Mutating a Minibinder Against Heme Oxygenase

The target was a heme oxygenase from Micromonosporaceae.

Target sequence: MTGFAARLRKATMSEHRDAETRSFIARLMAGAVPLTGFTALTAQYLVIYRELEAAATAMADHPDAADFADPALSRVAALESDLAHLHGPDWESSVVPLDATRRYADRLREHCHTSSAHFVAHHYVRYLGDLSGGQLVGRKVAATYHLGDAGTAFYRFDQITDPKAYKTVYRARLDALDLPAADLDTLVEESQLAFTLNAAIFQELGTAYPEDLVPAA

Starting binder sequence: DDEELKEILDEIEDLIDDIEENLAGAEIQAEVGEYFAEELKNDPGVSEEYQDLIDKLEELIKEVKKEQ

Folding the sequences together gives this model.
């Protein structure tokens, strides 16, 4: 017997689980995202990395942030190349930010040109994350969409021959940060927000490209 | 393809290390790891030593999802 109280408990207990169970990344890995959805993801990244790399240029004068502004990490050119391959010569028309993407880009623009703590937080969340598992994602999406090296440059760091060693150096840069305790607290809090801002992009992509819309390839 | 499989397994070892170092921030890595763990679990081309690696990956994914 399903009373109203049992229905209410079930509805409130499970209201946030469907999105988590079928996240956009899980569907991408399963080959269940159409090529247009992968292209849209690449376009959202371009918006974010344009802002983050503009901030890196501004932060090059800040002693605490300058070591993080490494051109070997730069993603904008790779993303532009990928979009040109995935969409074609008018690829710039495909760069349409989602609401979540606009909010993330606004956060970067508002804080990361002037605050080392905010800049390093977003830099860490994006680039260290890109170096962690990116090759596996690149391998899978290349297979799903029948791509060679073209269209997946974002997932490779041609100037970083040993990503594991680079990540060790990167963590040493974090350990060497000479910031006040309050600024380190801000860095941690902003990193948590950055994960939330990234998750919102995947959530909106999942809404725009639901699993049952079109089979991949 | 044994060479491609070795490359994937090496990348999984690196992924495990990354998850261990950053459990609170490892949600995307856990989704990637879950896909490959399911693909490779009980694959006859994957030696017993690498099956133990896949088991370790599955346990780490559970820890990441428990922290959520």
């Amino acid at each position: 017997m399903t009373g109203f109280a049992a229905r209410l408990r079930k509805a409130t207990m499970s209201e946030h689980r469907d999105a988590e169970t079928r996240s956009f990344i899980a569907r991408l890995m399963a080959g269940a995202v159409p090529l247009t959805g992968f292209t849209a993801l690449t376009a959202q990244y371009l918006v974010i990395y344009r802002e983050l790399e503009a901030a890196a240029t501004a932060m090059a004068d800040h002693p605490d942030a300058a070591d993080f502004a490494d051109p070997a990490l730069s993603r904008v050119a790779a993303l532009e190349s990928d979009l040109a391959h995935l969409h074609g010569p008018d690829w710039e028309s495909s760069v349409v930010p989602l609401d979540a993407t606009r909010r993330y880009a606004d956060r970067l623009r508002e804080h990361c040109h002037t605050s080392s703590a905010h800049f390093v937080a977003h830099h860490y969340v994006r680039y260290l994350g890109d170096l962690s598992g990116g090759q596996l994602v690149g391998r899978k999406v290349a297979a799903t969409y029948h791509l060679g090296d073209a269209g997946t440059a974002f997932y490779r760091f041609d100037q970083i021959t040993d990503p594991k060693a680079y990540k060790t150096v990167y963590r040493a840069r974090l350990d060497a940060l000479d910031l006040p305790a309050a600024d380190l607290d801000t860095l941690v809090e902003e990193s948590q927000l950055a994960f939330t801002l990234n998750a919102a992009i995947f959530q909106e992509l999942g809404t725009a490209y639901p699993e049952d819309l079109v089979p991949a390839a | 393809d044994d060479e491609e499989l070795k490359e994937i397994l090496d990348e999984i070892e690196d992924l495990i290390d990354d998850i261990e170092e950053n459990l609170a921030g490892a949600e995307i890595q856990a989704e990637v790891g879950e896909y490959f763990a399911e693909e490779l679990k009980n694959d006859p081309g994957v030696s017993e030593e690498y099956q133990d690696l896949i088991d370790k990956l599955e346990e780490l994914i559970k820890e990441v999802k428990k922290e959520q």

Every structure and outcome here was computed, and none was measured in a laboratory.

The first candidate carried the binder mutation p.Phe36Leu, which was predicted to disfavor complex formation greatly. In the starting design, Phe36 of helix 2 had rested against target Met29 and Leu136. With leucine, the binder could not be placed reliably, suggesting that hydrophobicity alone did not replace the broad aromatic ring. The starting design remained the incumbent.

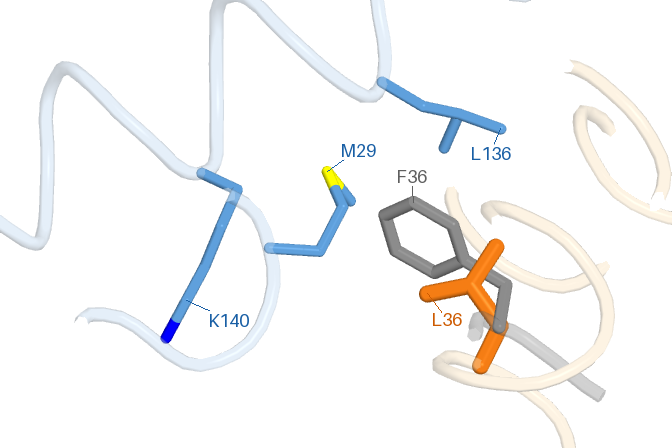
Binder p.Phe36Leu beside target Met29, Leu136 and Lys140, with the old side chain gray, the new one orange and target residues blue. Throughout, dashed lines are the polar contacts of just the one model drawn; the discussion ignores those that don't recur across predictions.

A candidate combining p.Glu7Lys and p.Phe36Lys ranked far below the incumbent for predicted binding. Glu7 in binder helix 1 had formed a salt bridge with target Arg139, and Phe36 had covered a nonpolar patch. No dependable pose emerged. Charge repulsion or the cost of burying lysine could have been responsible, and neither mutation was kept.

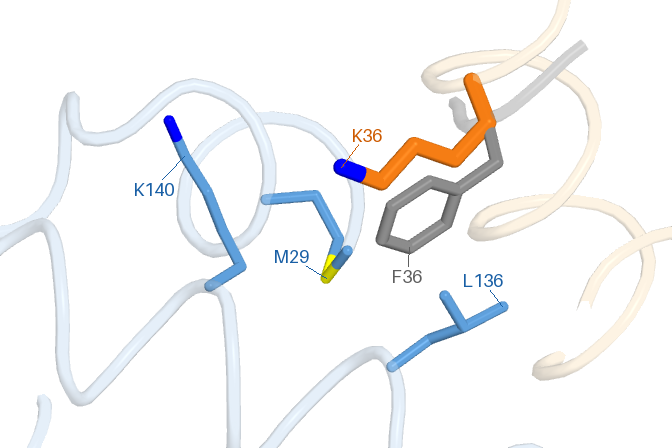
Binder p.Phe36Lys beside target Met29, Leu136 and Lys140.

With p.Glu11Val and p.Val32Trp in place, the binder was expected to bind far worse, and its position became uncertain. Binder Glu11 had touched target Gln135 and Leu136 and paired with Arg139, while binder Val32 had nestled among target Met29, Leu136 and Val137. Valine could not supply the salt bridge, and tryptophan may have been too bulky. The incumbent stood.

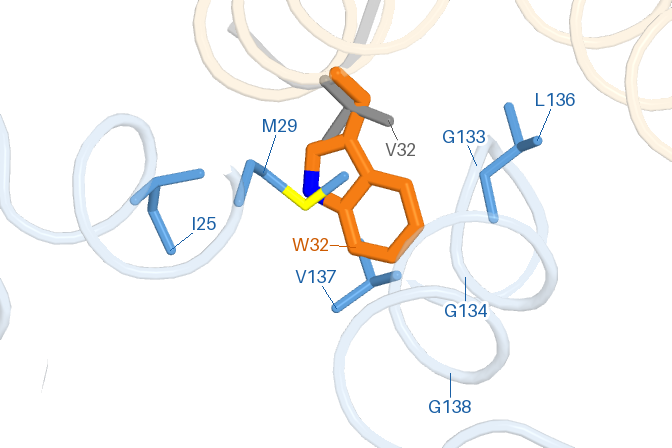
Binder p.Val32Trp, laid onto the earlier pose, near target Met29, Gly133, Leu136 and Val137.

The candidate bearing p.Ala26Arg and p.Glu31Met, both in helix 2, was predicted to grip the target more tightly. Binder Glu31 had contacted only target Ile25, whereas methionine also reached Arg22 and Ala26, perhaps because an uncharged side chain suited that partly nonpolar surface. Binder Ala26 had lacked a steady partner, and its replacement lay near the like charge of target Arg9, which did not explain a gain. Neither mutation could be credited alone, and both entered the new incumbent.

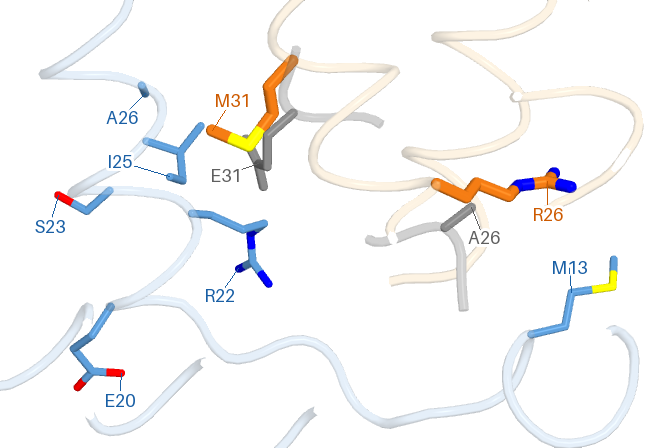
Binder p.Glu31Met and p.Ala26Arg with target Met13, Arg22, Ile25 and Ala26.

With p.Glu11Asp and p.Glu27Pro, modelled binding was weaker than for the incumbent. The binder's shorter Asp11 kept the salt bridge to target Arg139 but no longer packed against that residue or Gln135. In helix 2, Pro27 only grazed the target, where glutamate had leaned on target Arg17 and formed a salt bridge with Arg22. Binder Glu4 also lost its bridge to target Arg139. The pair was discarded.

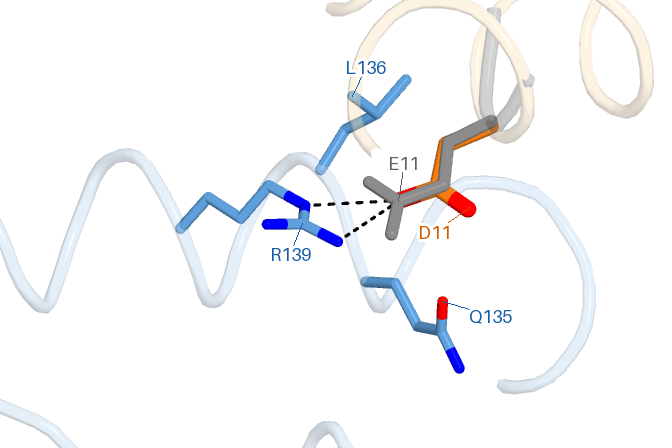
Binder p.Glu11Asp beside target Gln135, Leu136 and Arg139.

Together, p.Glu7Lys and p.Asn22Gly were predicted to leave complex formation about unaffected. Binder Lys7 gave up the salt bridge to target Arg139. At the end of helix 1, Gly22 merely brushed target Arg9 and Met13, where asparagine had packed and hydrogen-bonded to the Arg9 backbone. New contacts, including binder Ala24 with target Phe195, may have compensated. The incumbent stayed, but the result pointed to p.Phe36Lys as the likelier cause of the second candidate's decline.

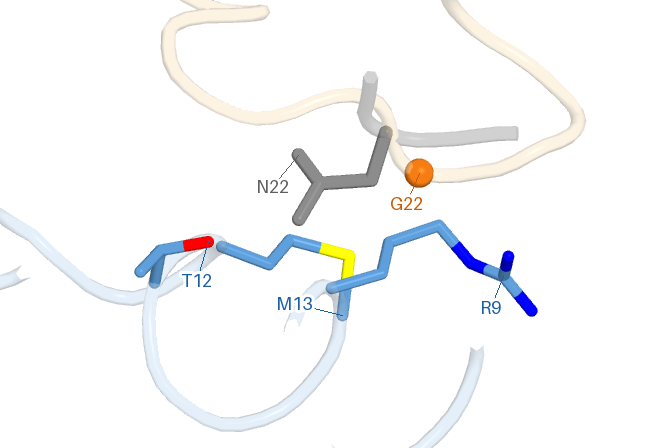
Binder p.Asn22Gly beside target Arg9, Thr12 and Met13.

Compared with the incumbent, the candidate with p.Gln29Tyr and p.Phe36Val ranked lower for predicted binding. In helix 2, Tyr29 still touched target Ser132 but lacked glutamine's hydrogen bond to it. Binder Val36 reached target Leu136 but no longer Met29 or Lys140. A new salt bridge from binder Glu39 to target Lys140 apparently did not offset the losses, and both mutations were dropped.

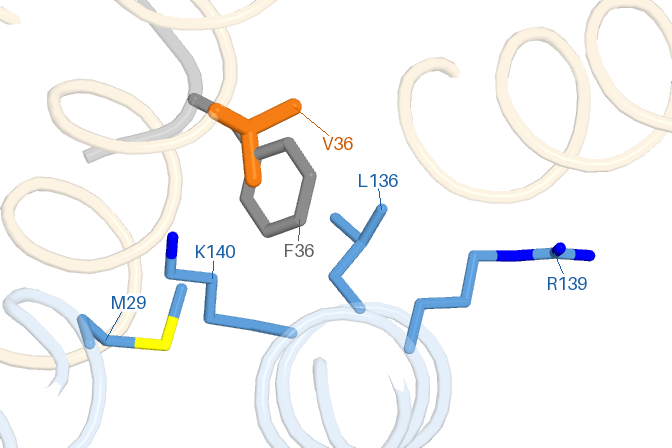
Binder p.Phe36Val beside target Met29, Leu136 and Lys140.

With p.Leu23Ile, in the loop between helices 1 and 2, the binder was expected to bind better. Isoleucine retained leucine's contacts with target Leu128 and Lys167 but not Arg171. Binder Ala24 shifted from target Tyr124 to Val125, and binder Gln29 gained a hydrogen bond to the backbone of target Ser132. Branching nearer the main chain may have settled the loop more favorably. This candidate became the incumbent.

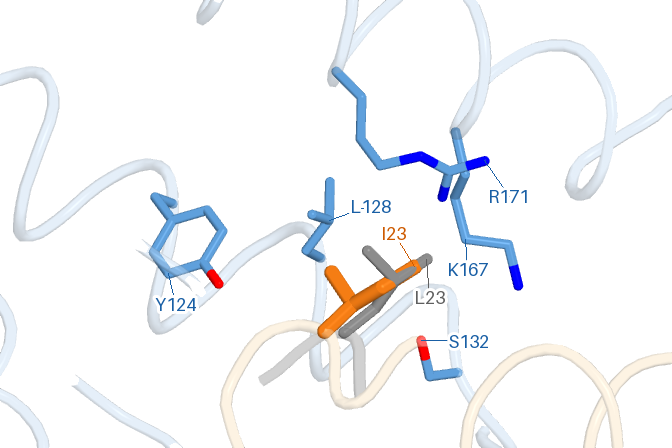
Binder p.Leu23Ile among target Tyr124, Leu128, Ser132, Lys167 and Arg171.

The form carrying p.Glu21Asp and p.Gln29His was predicted to hold the target less tightly. Binder Asp21, in helix 1, preserved a backbone hydrogen bond to target Arg9 and added a salt bridge with Arg171. Binder His29 reproduced glutamine's contacts with target Ser132. The contacts did not explain the decline, and the incumbent was retained.

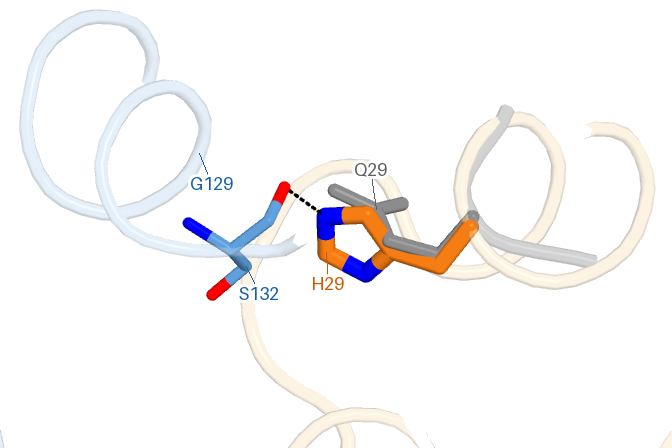
Binder p.Gln29His beside target Gly129 and Ser132.

With p.Ile12Glu, computed binding was far weaker than for the incumbent. Ile12 of binder helix 1 had lain against target Leu136, and the glutamate variant had no trustworthy pose. A carboxylate is costly to strip of water, and a leucine neighbor probably offered nothing in return. The mutation was rejected.

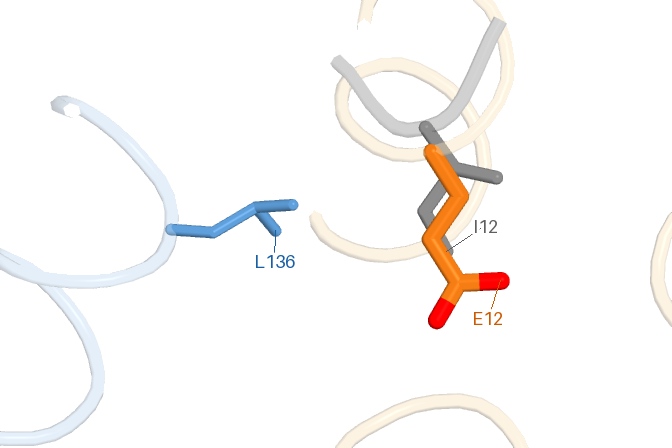
Binder p.Ile12Glu beside target Leu136.

The pairing of p.Glu27Asp with p.Phe36Leu was predicted to disfavor complex formation severely. Binder Glu27 had met target Arg17 and Arg22, and binder Phe36 had covered target Met29 and Leu136, but the new complex could not be modelled reliably. Because p.Phe36Leu alone had been so damaging earlier, little could be inferred about the aspartate. Neither was kept.

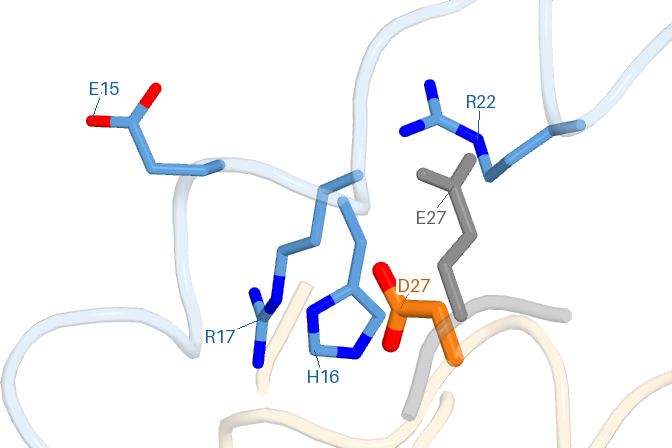
Binder p.Glu27Asp near target Glu15, His16, Arg17 and Arg22.

The p.Ile8Trp candidate ranked far beneath the incumbent for predicted binding. Ile8 in binder helix 1 had pressed against target Arg139, which was ringed by binder glutamates. A large indole may have crowded this arrangement, although no reliable pose was available to show it. Isoleucine was retained.

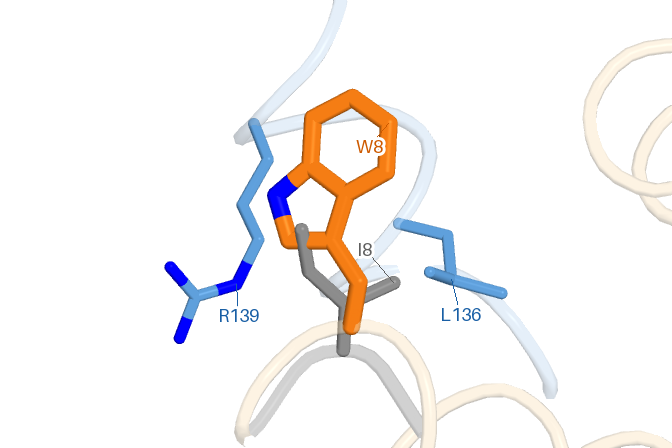
Binder p.Ile8Trp beside target Leu136 and Arg139.

Carrying p.Glu27Val and p.Val32Ile, the binder was expected to bind about as well as the incumbent. Binder Val27 kept contact with target Arg22 but lost Arg17, while binder Ile32 added target Gly133 to the neighbors valine had already reached. A gain and a loss may have cancelled, or both mutations may have mattered little. The incumbent was unchanged.

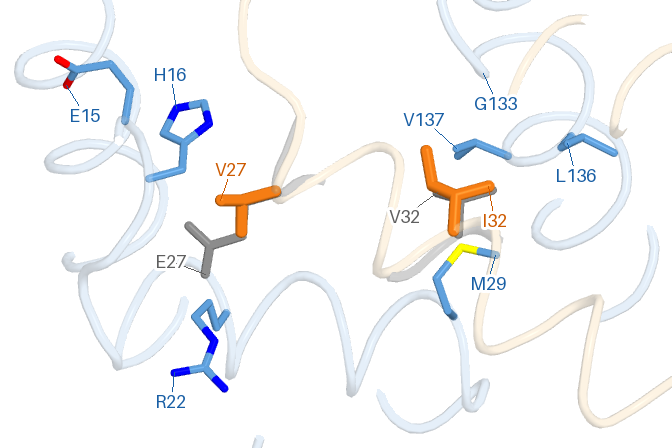
Binder p.Val32Ile and p.Glu27Val with target Arg22, Met29, Gly133, Leu136 and Val137.

The form with p.Met31Ala and p.Val32Ile was predicted to grip the target more firmly. Binder Ala31 still touched target Arg22, Ile25 and Ala26, so methionine's length seemed unnecessary, and binder Ile32 again reached target Gly133. The backbones of binder Ile19 and Ile23 gained hydrogen bonds to target Arg9, although some helix 1 packing was lost. The smaller residue at 31 may have let helix 2 seat better around the larger one at 32, but neither was tested alone. Both passed into the incumbent.

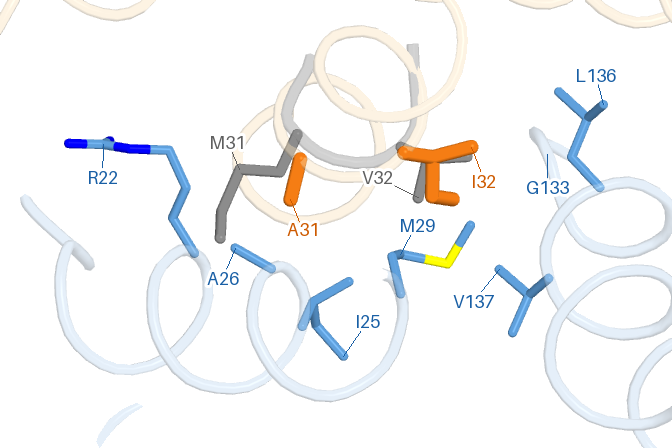
Binder p.Val32Ile and p.Met31Ala with target Arg22, Ile25, Ala26, Met29, Gly133 and Leu136.

With the loop mutations p.Ala24Gly and p.Gly25Asp, modelled binding was about the same as for the incumbent. Binder Ala24 had fitted against target Arg9, Thr12, Met13 and Phe195, whereas glycine made only glancing contact. Binder Asp25 lay against target Phe195 and hydrogen-bonded to Asn198, but backbone bonds to target Arg9 disappeared. The exchange appeared roughly even and was not adopted.

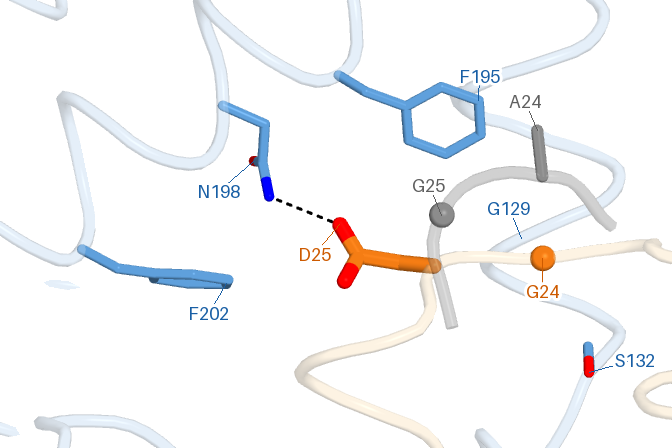
Binder p.Ala24Gly and p.Gly25Asp, with the old binder laid onto the new pose, near target Gly129, Ser132, Phe195 and Asn198.

The best design overall differed from the start by p.Leu23Ile, p.Ala26Arg, p.Glu31Ala and p.Val32Ile. Its predicted binding was far better, and its interface was modelled with confidence.

Final binder sequence: DDEELKEILDEIEDLIDDIEENIAGREIQAAIGEYFAEELKNDPGVSEEYQDLIDKLEELIKEVKKEQ

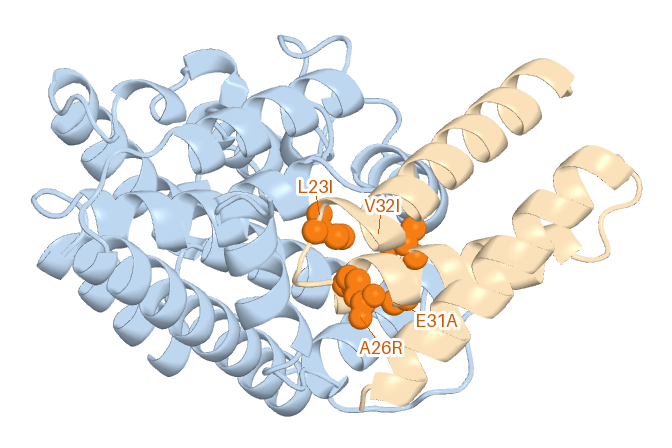
The final complex, with the target pale blue, the binder pale orange and side chains that differ from the start as orange spheres.

The predictions favored a binder that covered the target's Met29 and Leu136 patch with well-fitted nonpolar side chains: isoleucine at 12, phenylalanine at 36, and isoleucine at 32 paired with alanine at 31. Around this core, binder Glu4, Glu7, Glu11 and Ile8 engaged target Arg139, with Glu7 apparently dispensable, while binder Asp17, Asp18 and Glu27 paired with target Lys164, Lys167 and Arg22, respectively. The favored design also placed Ile23 against target Leu128, offered backbone hydrogen bonds to target Arg9, and kept Gln29 beside target Ser132.

The predictions argued most clearly against leucine at binder position 36, glutamate at 12 and tryptophan at 8. Lysine or valine at 36, tryptophan at 32, proline at 27 and replacements for Glu11 or Gln29 also fared poorly, though each was seen only alongside another mutation.